Q: What is the target?

A: It is a STAS domain-containing protein from Thauera, possibly just one domain of it. The binder is a 77-residue minibinder. All structures and binding effects discussed here come from computation, not measurement.

Q: Here are the starting sequences.

Target: MSASIAEVFRPEGALTILGRVEPVLEEGRRRLAAGDVSIDLSALVEADSVVVAMLLDWQRAARRAGHRLEIRALPDGLQSLADLYGVDGLLAAAGEEAR

Binder: SNEEKIEKAFKFANFLVKDDPDAEEAREIVEKFKELVEKGKPSKELKEARSKLREDSPAEAAVLIILLMIVELAESQ

Co-folded model of the target and the binder:
Amino acid sequence: MSASIAEVFRPEGALTILGRVEPVLEEGRRRLAAGDVSIDLSALVEADSVVVAMLLDWQRAARRAGHRLEIRALPDGLQSLADLYGVDGLLAAAGEEAR
Amino acid sequence: SNEEKIEKAFKFANFLVKDDPDAEEAREIVEKFKELVEKGKPSKELKEARSKLREDSPAEAAVLIILLMIVELAESQ
Repeated sequence: MSASIAEVFRPEGALTILGRVEPVLEEGRRRLAAGDVSIDLSALVEADSVVVAMLLDWQRAARRAGHRLEIRALPDGLQSLADLYGVDGLLAAAGEEAR
Repeated sequence: SNEEKIEKAFKFANFLVKDDPDAEEAREIVEKFKELVEKGKPSKELKEARSKLREDSPAEAAVLIILLMIVELAESQ
């Protein structure tokens, strides 16, 4: 496991079910197959629960590759959805905890 | 429209699990759920699958979140 700084992946725009989510999913998968990744959600202007599904898939990709996924700037609405669906523990990665 | 969102949700659920040898159960869940949505009664199998989220892999959890979105869209009609 690498101890170095994770590569940052910062998707932009809308990540919603009506959007073009497959290319973004594949890009995150490729990066996590290659190394540790910090996924920064601060550039999203619109997001729905598909993003939670994408984050879970990325955690799976990281686990399978032996790499770490850090999630930054998870919007409060998506954090609430993760709590509601009981998957917040699966999304808990090293890094930031909001108070 | 809700119909467009449901169609894209199924497409994305299939995309999550395609070509993944470790996602065979998740693929079967998506296929069975698709048949149930077409008949208008999707919720029973989804509730059973959801009870396993804490013990199962993120692949099943990701699929179940998308299927829950589909249930909400189908029930809002």

Where is the site?

A: It is mostly helical. The target offers nonpolar residues such as I17, V21, L25, V50, A53, L56 and Y85, alongside charged ones such as E22, E26, R29, D57 and R60. The binder meets them mainly with its first and fourth helices. Every mutation is in the binder, and each variant is compared with the parent, the best design so far.

Q: What do F15Y and L68A do? F15 lies against target E22, L25 and E26, and L68 against target Y85.

A: The pair is predicted to be beneficial and becomes the parent. Y15 keeps the ring's contacts and adds a hydrogen bond to target E26, while A68 still reaches Y85. The new hydroxyl plausibly helps, though neither mutation is tested alone.

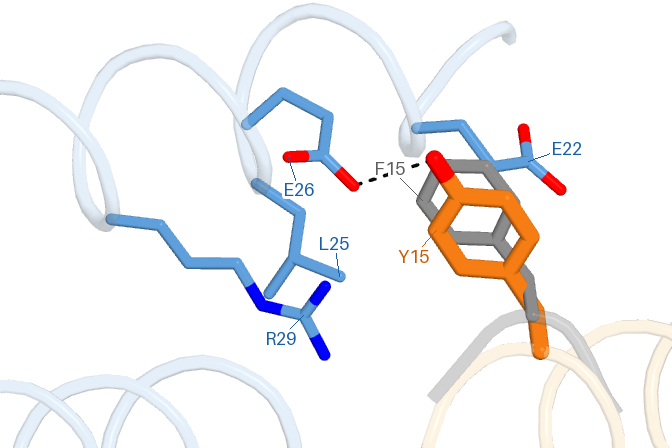
F15Y near target E22, L25 and E26, with the old side chain gray, the new one orange and target residues blue. In every panel, a dashed line is a polar contact in that particular model; the discussion ignores those that don't recur across predictions.

Q: And L16K with A59I? L16 touches target L25 and D57, its backbone hydrogen-bonding to R29; A59 touches target R60.

A: This variant is predicted to be strongly deleterious. I59 still meets R60. K16 forms a salt bridge with D57 but leaves L25 and brings positive charge near R29, which may outweigh the gain.

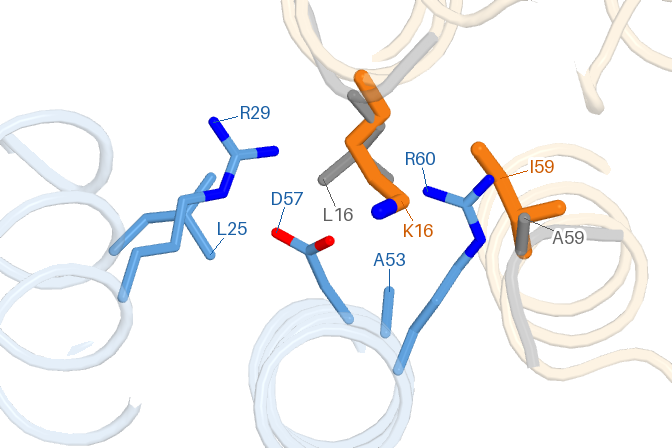
L16K and A59I with target L25, R29, D57 and R60.

Q: What about P58E and I65V? In the parent, P58 contacts target Q59, R60, R63 and L90, and I65 contacts target S49, V52, A53 and Y85.

A: They are predicted to be neutral, so the parent stays. E58 makes a salt bridge with R63, and V65 keeps the isoleucine's partners and adds V87. Exposed salt bridges often yield little, since they compete with water.

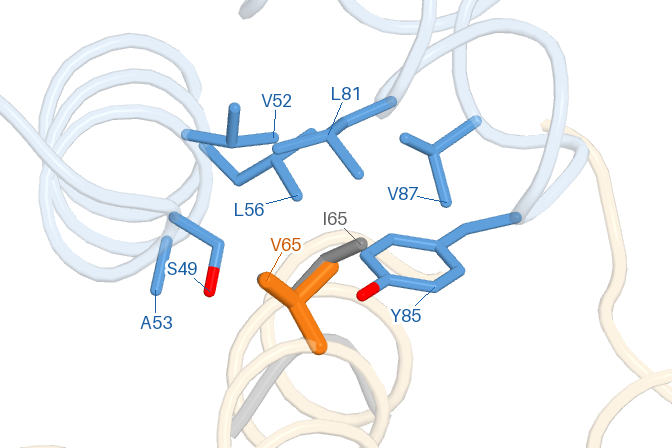
I65V among target S49, V52, A53 and Y85.

Q: L46 and E72 only graze target Y85. How do L46E and E72G fare?

A: Together they are predicted to be deleterious. Neither new residue holds a steady target contact. Such small losses explain little; a new charge or a flexible glycine may unsettle the binder's own helices.

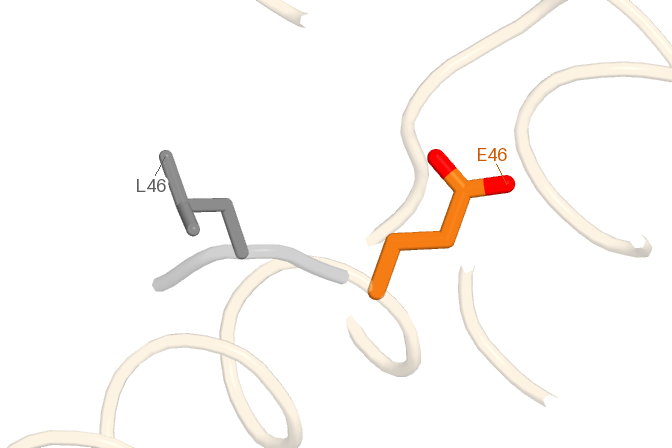
L46E, with the old binder overlaid on the new pose and no target residue near enough to draw.

Q: What happens with F12R and A61N? F12 sits against target V21, E22, L25, V50 and M54, and A61 against target L56 and V87.

A: The effect is predicted to be strongly deleterious. No reliable bound arrangement emerges, so new contacts cannot be assigned. Both mutations put polar groups on largely nonpolar surface, a possible cause.

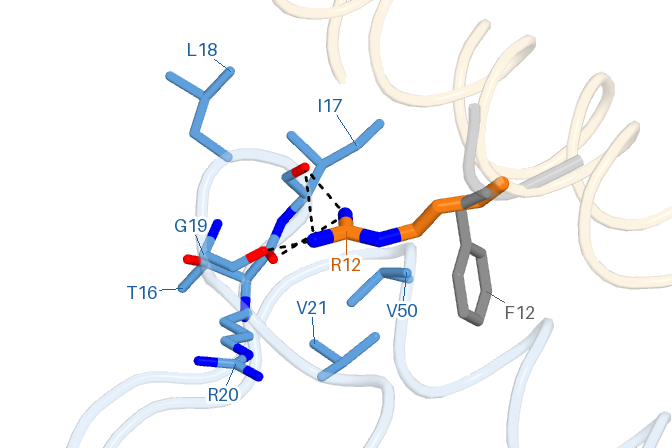
F12R near target I17, V21 and V50.

Q: Suppose F12R comes with R50N instead. Binder R50 touches target Y85 and hydrogen-bonds to the backbone of target L84.

A: That is predicted to be strongly deleterious. R12 hydrogen-bonds to the target backbone at I17 and G19, touches V21 and pairs with E22, but leaves L25, V50 and M54. N50 has no steady contact. The new polar bonds apparently cannot offset the losses.

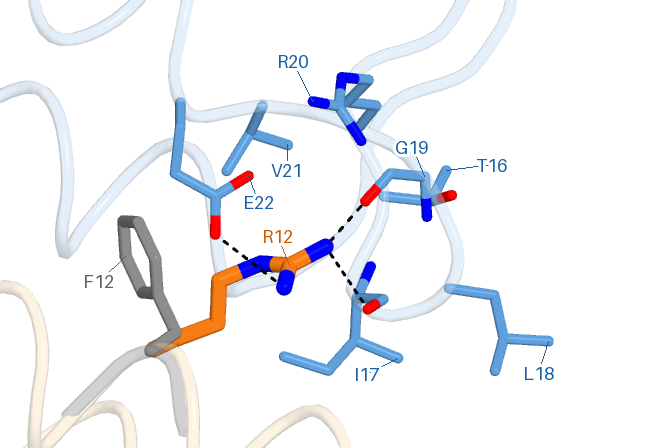
F12R beside target I17, G19, V21 and E22.

Q: How about A62F and M69S? A62 faces target A53, and M69 covers target I17, S49 and V50.

A: This pair is predicted to be strongly deleterious. F62 reaches A53 and L56, but binder P58 and A59 lose contacts, suggesting the ring props the helix away. S69 hydrogen-bonds to S49 yet gives up I17 and V50. Either could be responsible.

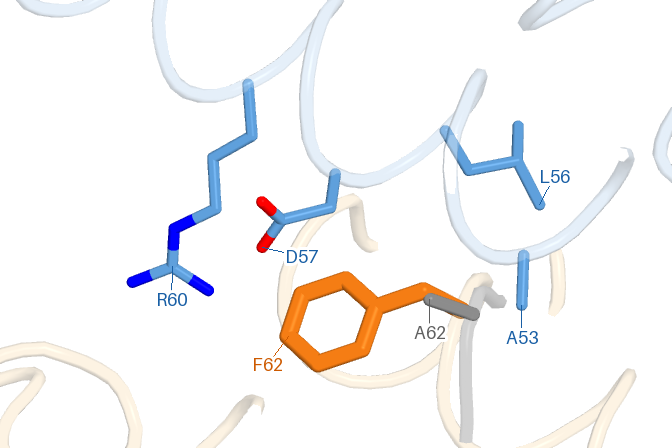
A62F facing target A53 and L56.

Q: And F12R with R50G, replacing the ring near target V21 and the arginine near target Y85?

A: It is predicted to be strongly deleterious. R12 bonds to the target backbone at I17 and G19 and touches I17 and V21; G50 makes no lasting contact. Arginine at 12 fares badly with every partner, suggesting that this patch disfavors its charge, though it is never isolated.

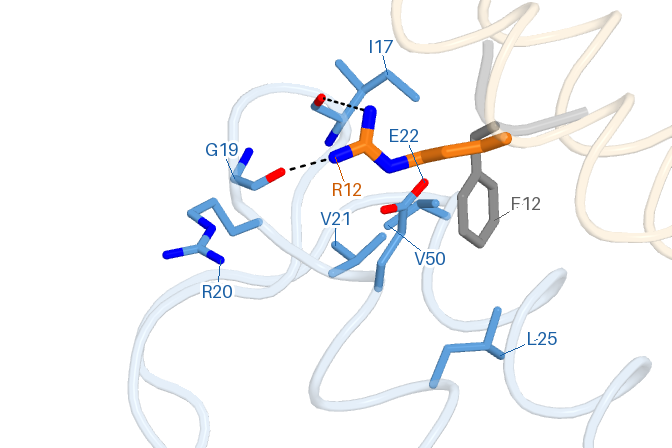
F12R with target I17, G19, V21 and L25.

Q: What of F12L and A26I? F12 spans the patch around target V21, while binder A26 has no steady target contact.

A: The variant is predicted to be beneficial and takes over as parent. L12 touches only V21, I26 stays off the interface, and binder I66 loses target V50, so contacts do not explain the gain. Leucine keeps the position nonpolar, and I26 might improve the binder's internal packing.

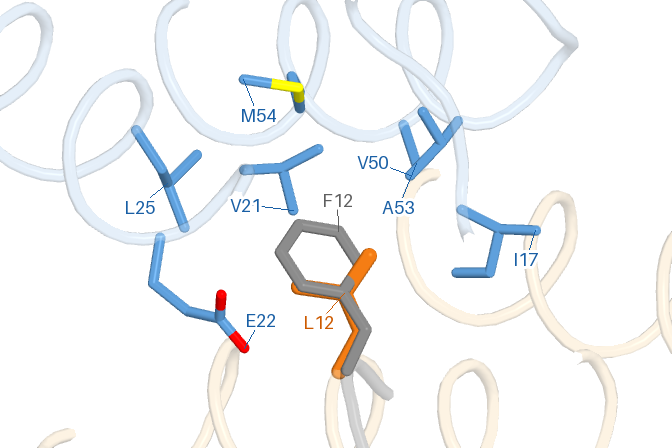
F12L near target V21, L25 and V50.

Q: K8 rests on target I17 and L18, and E55 on target G86. What do K8E and E55K bring?

A: These charge reversals are predicted to be beneficial, and both carry forward. E8 retains only I17, while K55 touches Y85 as well as G86. Neither forms a salt bridge with the target. Lysine's long hydrocarbon stem may suit the tyrosine, but the credit cannot be divided.

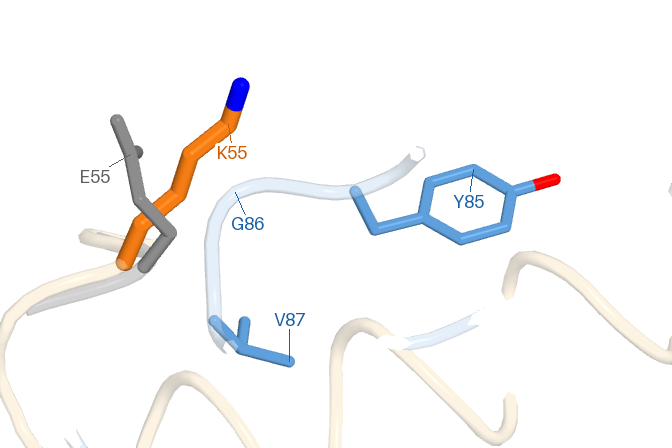
E55K beside target Y85, G86 and V87.

Q: What about S43V with P58E? S43 has no steady target contact, and P58 lies by target Q59, R60, R63 and L90.

A: The combination is predicted to be neutral and is not kept. V43 stays clear of the target. E58 pairs with R63 but loses L90, and binder L16 loses its backbone bond to target R29. Gains and losses may cancel.

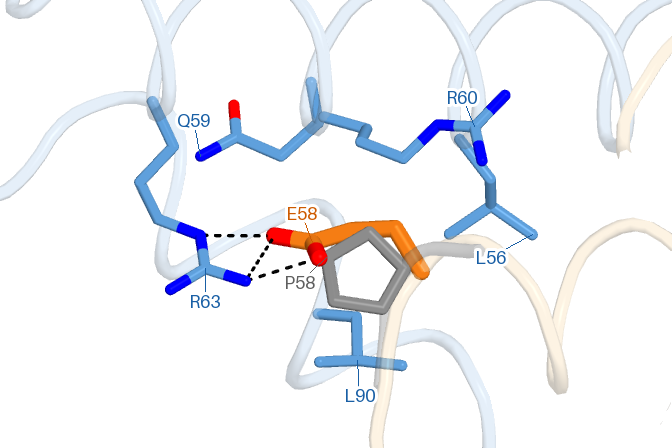
P58E with target Q59, R60, R63 and L90.

Q: And P58V, at that same spot, with L64I, where the leucine touches target Y85?

A: They are predicted to be neutral, leaving the parent in place. V58 keeps target Q59, R60 and L90, while I64 only brushes Y85. Position 58 seems tolerant of both charged and nonpolar side chains.

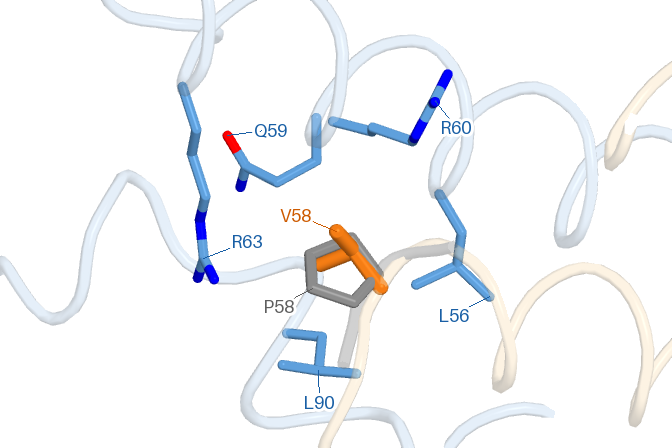
P58V with target Q59, R60 and L90.

Q: A9 contacts target I17, and E72 skims target Y85. How do A9L and E72R compare?

A: The change is predicted to be neutral and is not adopted. L9 still meets just I17, and R72 lightly touches target L81 and Y85. The larger side chains apparently find little more to hold.

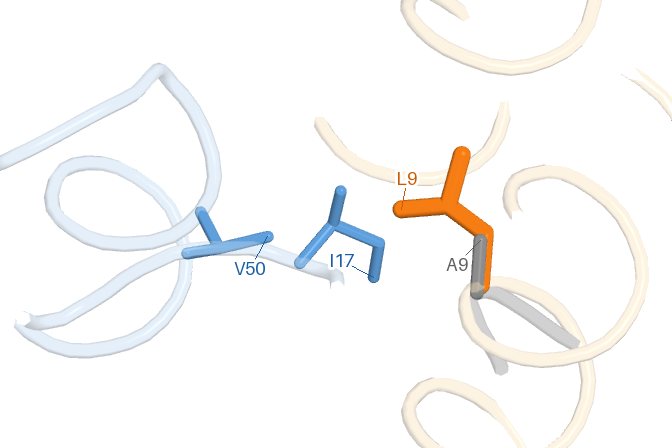
A9L near target I17 and V50.

Q: What follows from A61L and I66G? A61 fits against target L56 and V87, and I66 against target A53.

A: This is predicted to be strongly deleterious. The binder shifts: L61 meets target L90 instead, G66 hardly reaches A53, and binder K55 loses target Y85 and G86. Leucine may be too large here, and glycine both removes packing and tends to weaken helices.

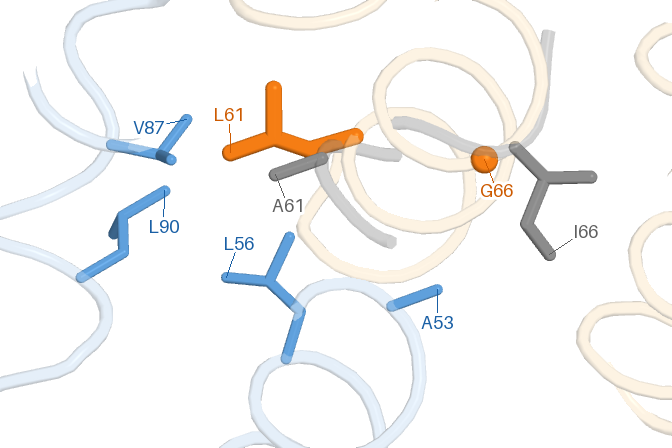
A61L and I66G with target A53, L56, V87 and L90.

Q: And R50I with A62N? Binder R50 now only grazes target Y85, and A62 touches target A53 and L56.

A: The pair is predicted to be strongly deleterious. I50 has no steady contact. N62 leaves A53 for L56 and D57, hydrogen-bonding to the latter's backbone, while binder D20 loses its salt bridge to target R64. Position 62 may lack room for more than alanine.

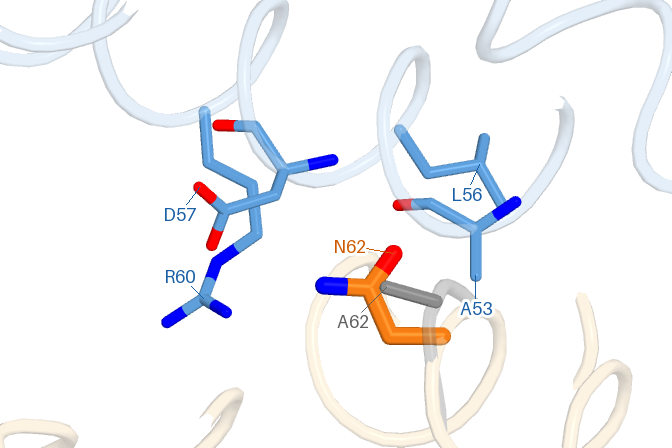
A62N near target A53, L56 and D57.

Q: What about Y15K and A62Y? Y15 contacts target E22 and L25 and hydrogen-bonds to E26; A62 sits on target A53 and L56.

A: These are predicted to be strongly deleterious. K15 forms salt bridges with E22 and E26 but approaches the like-charged target R29. Y62 spreads onto target D57 and R60, while binder L12, L16 and D20 lose contacts. Crowding at 62 would fit all the replacements there, though each has a companion mutation.

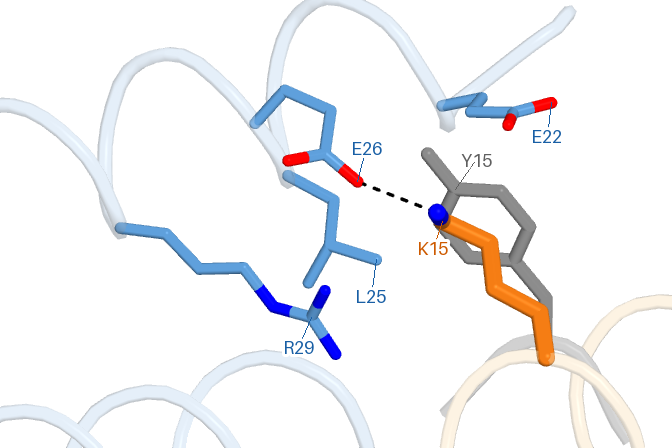
Y15K with target E22, L25, E26 and R29.

Q: E8 touches target I17, and K55 touches target Y85 and G86. What do E8D and K55R do?

A: They are predicted to be neutral, so the parent stands. D8 keeps I17, and R55 loosely skims target Y85, G86, V87 and L90. Both preserve charge, which may matter more here than exact shape.

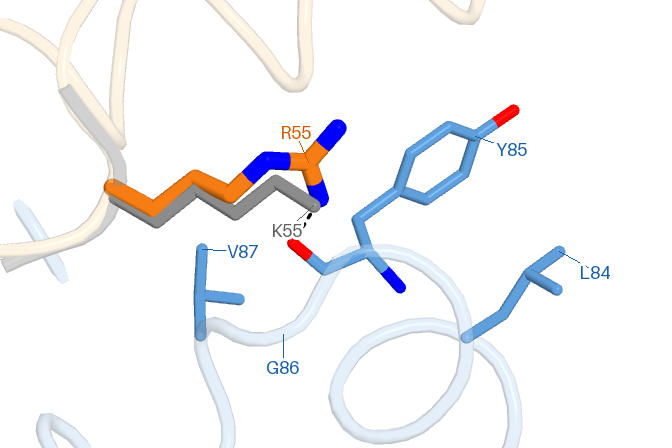
K55R beside target Y85, G86 and V87.

Q: Which design comes out best overall?

A: The one carrying K8E, F12L, F15Y, A26I, E55K and L68A. It is predicted to be far better than the start, with a confidently modelled interface.

Its sequence: SNEEKIEEAFKLANYLVKDDPDAEEIREIVEKFKELVEKGKPSKELKEARSKLRKDSPAEAAVLIILAMIVELAESQ

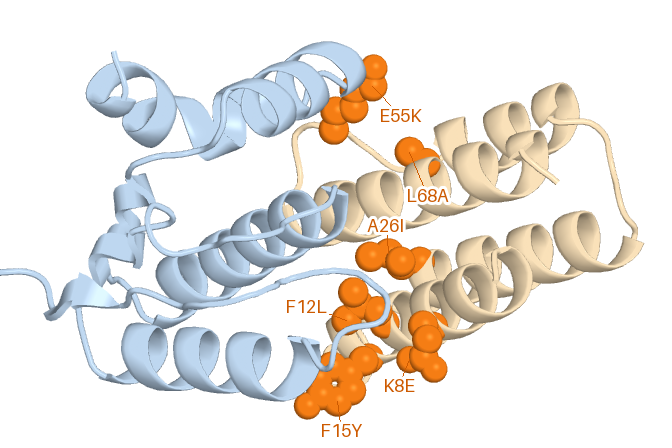
The final complex, with the target pale blue, the binder pale orange and side chains that differ from the start as orange spheres.

Q: What does this target want from a binder?

A: On the binder's first helix, the predictions favor leucine at 12 against target V21, tyrosine at 15 bonding to target E26, and leucine at 16 against target L25. In the loops, D20 pairs with target R60 and R64, and K55 rests by target Y85.

On the fourth helix, they favor small alanines at 61 and 62, facing target A53, L56 and V87, and nonpolar side chains at 65, 66 and 69, covering target I17, V50, V52 and A53. Position 58 appears permissive.

Since the mutations come in pairs, individual blame remains an inference. Still, the predictions argue against arginine at 12, lysine at 15 or 16 near target R29, larger residues at 61 or 62, glycine within helices, and giving up nonpolar packing for an extra polar bond.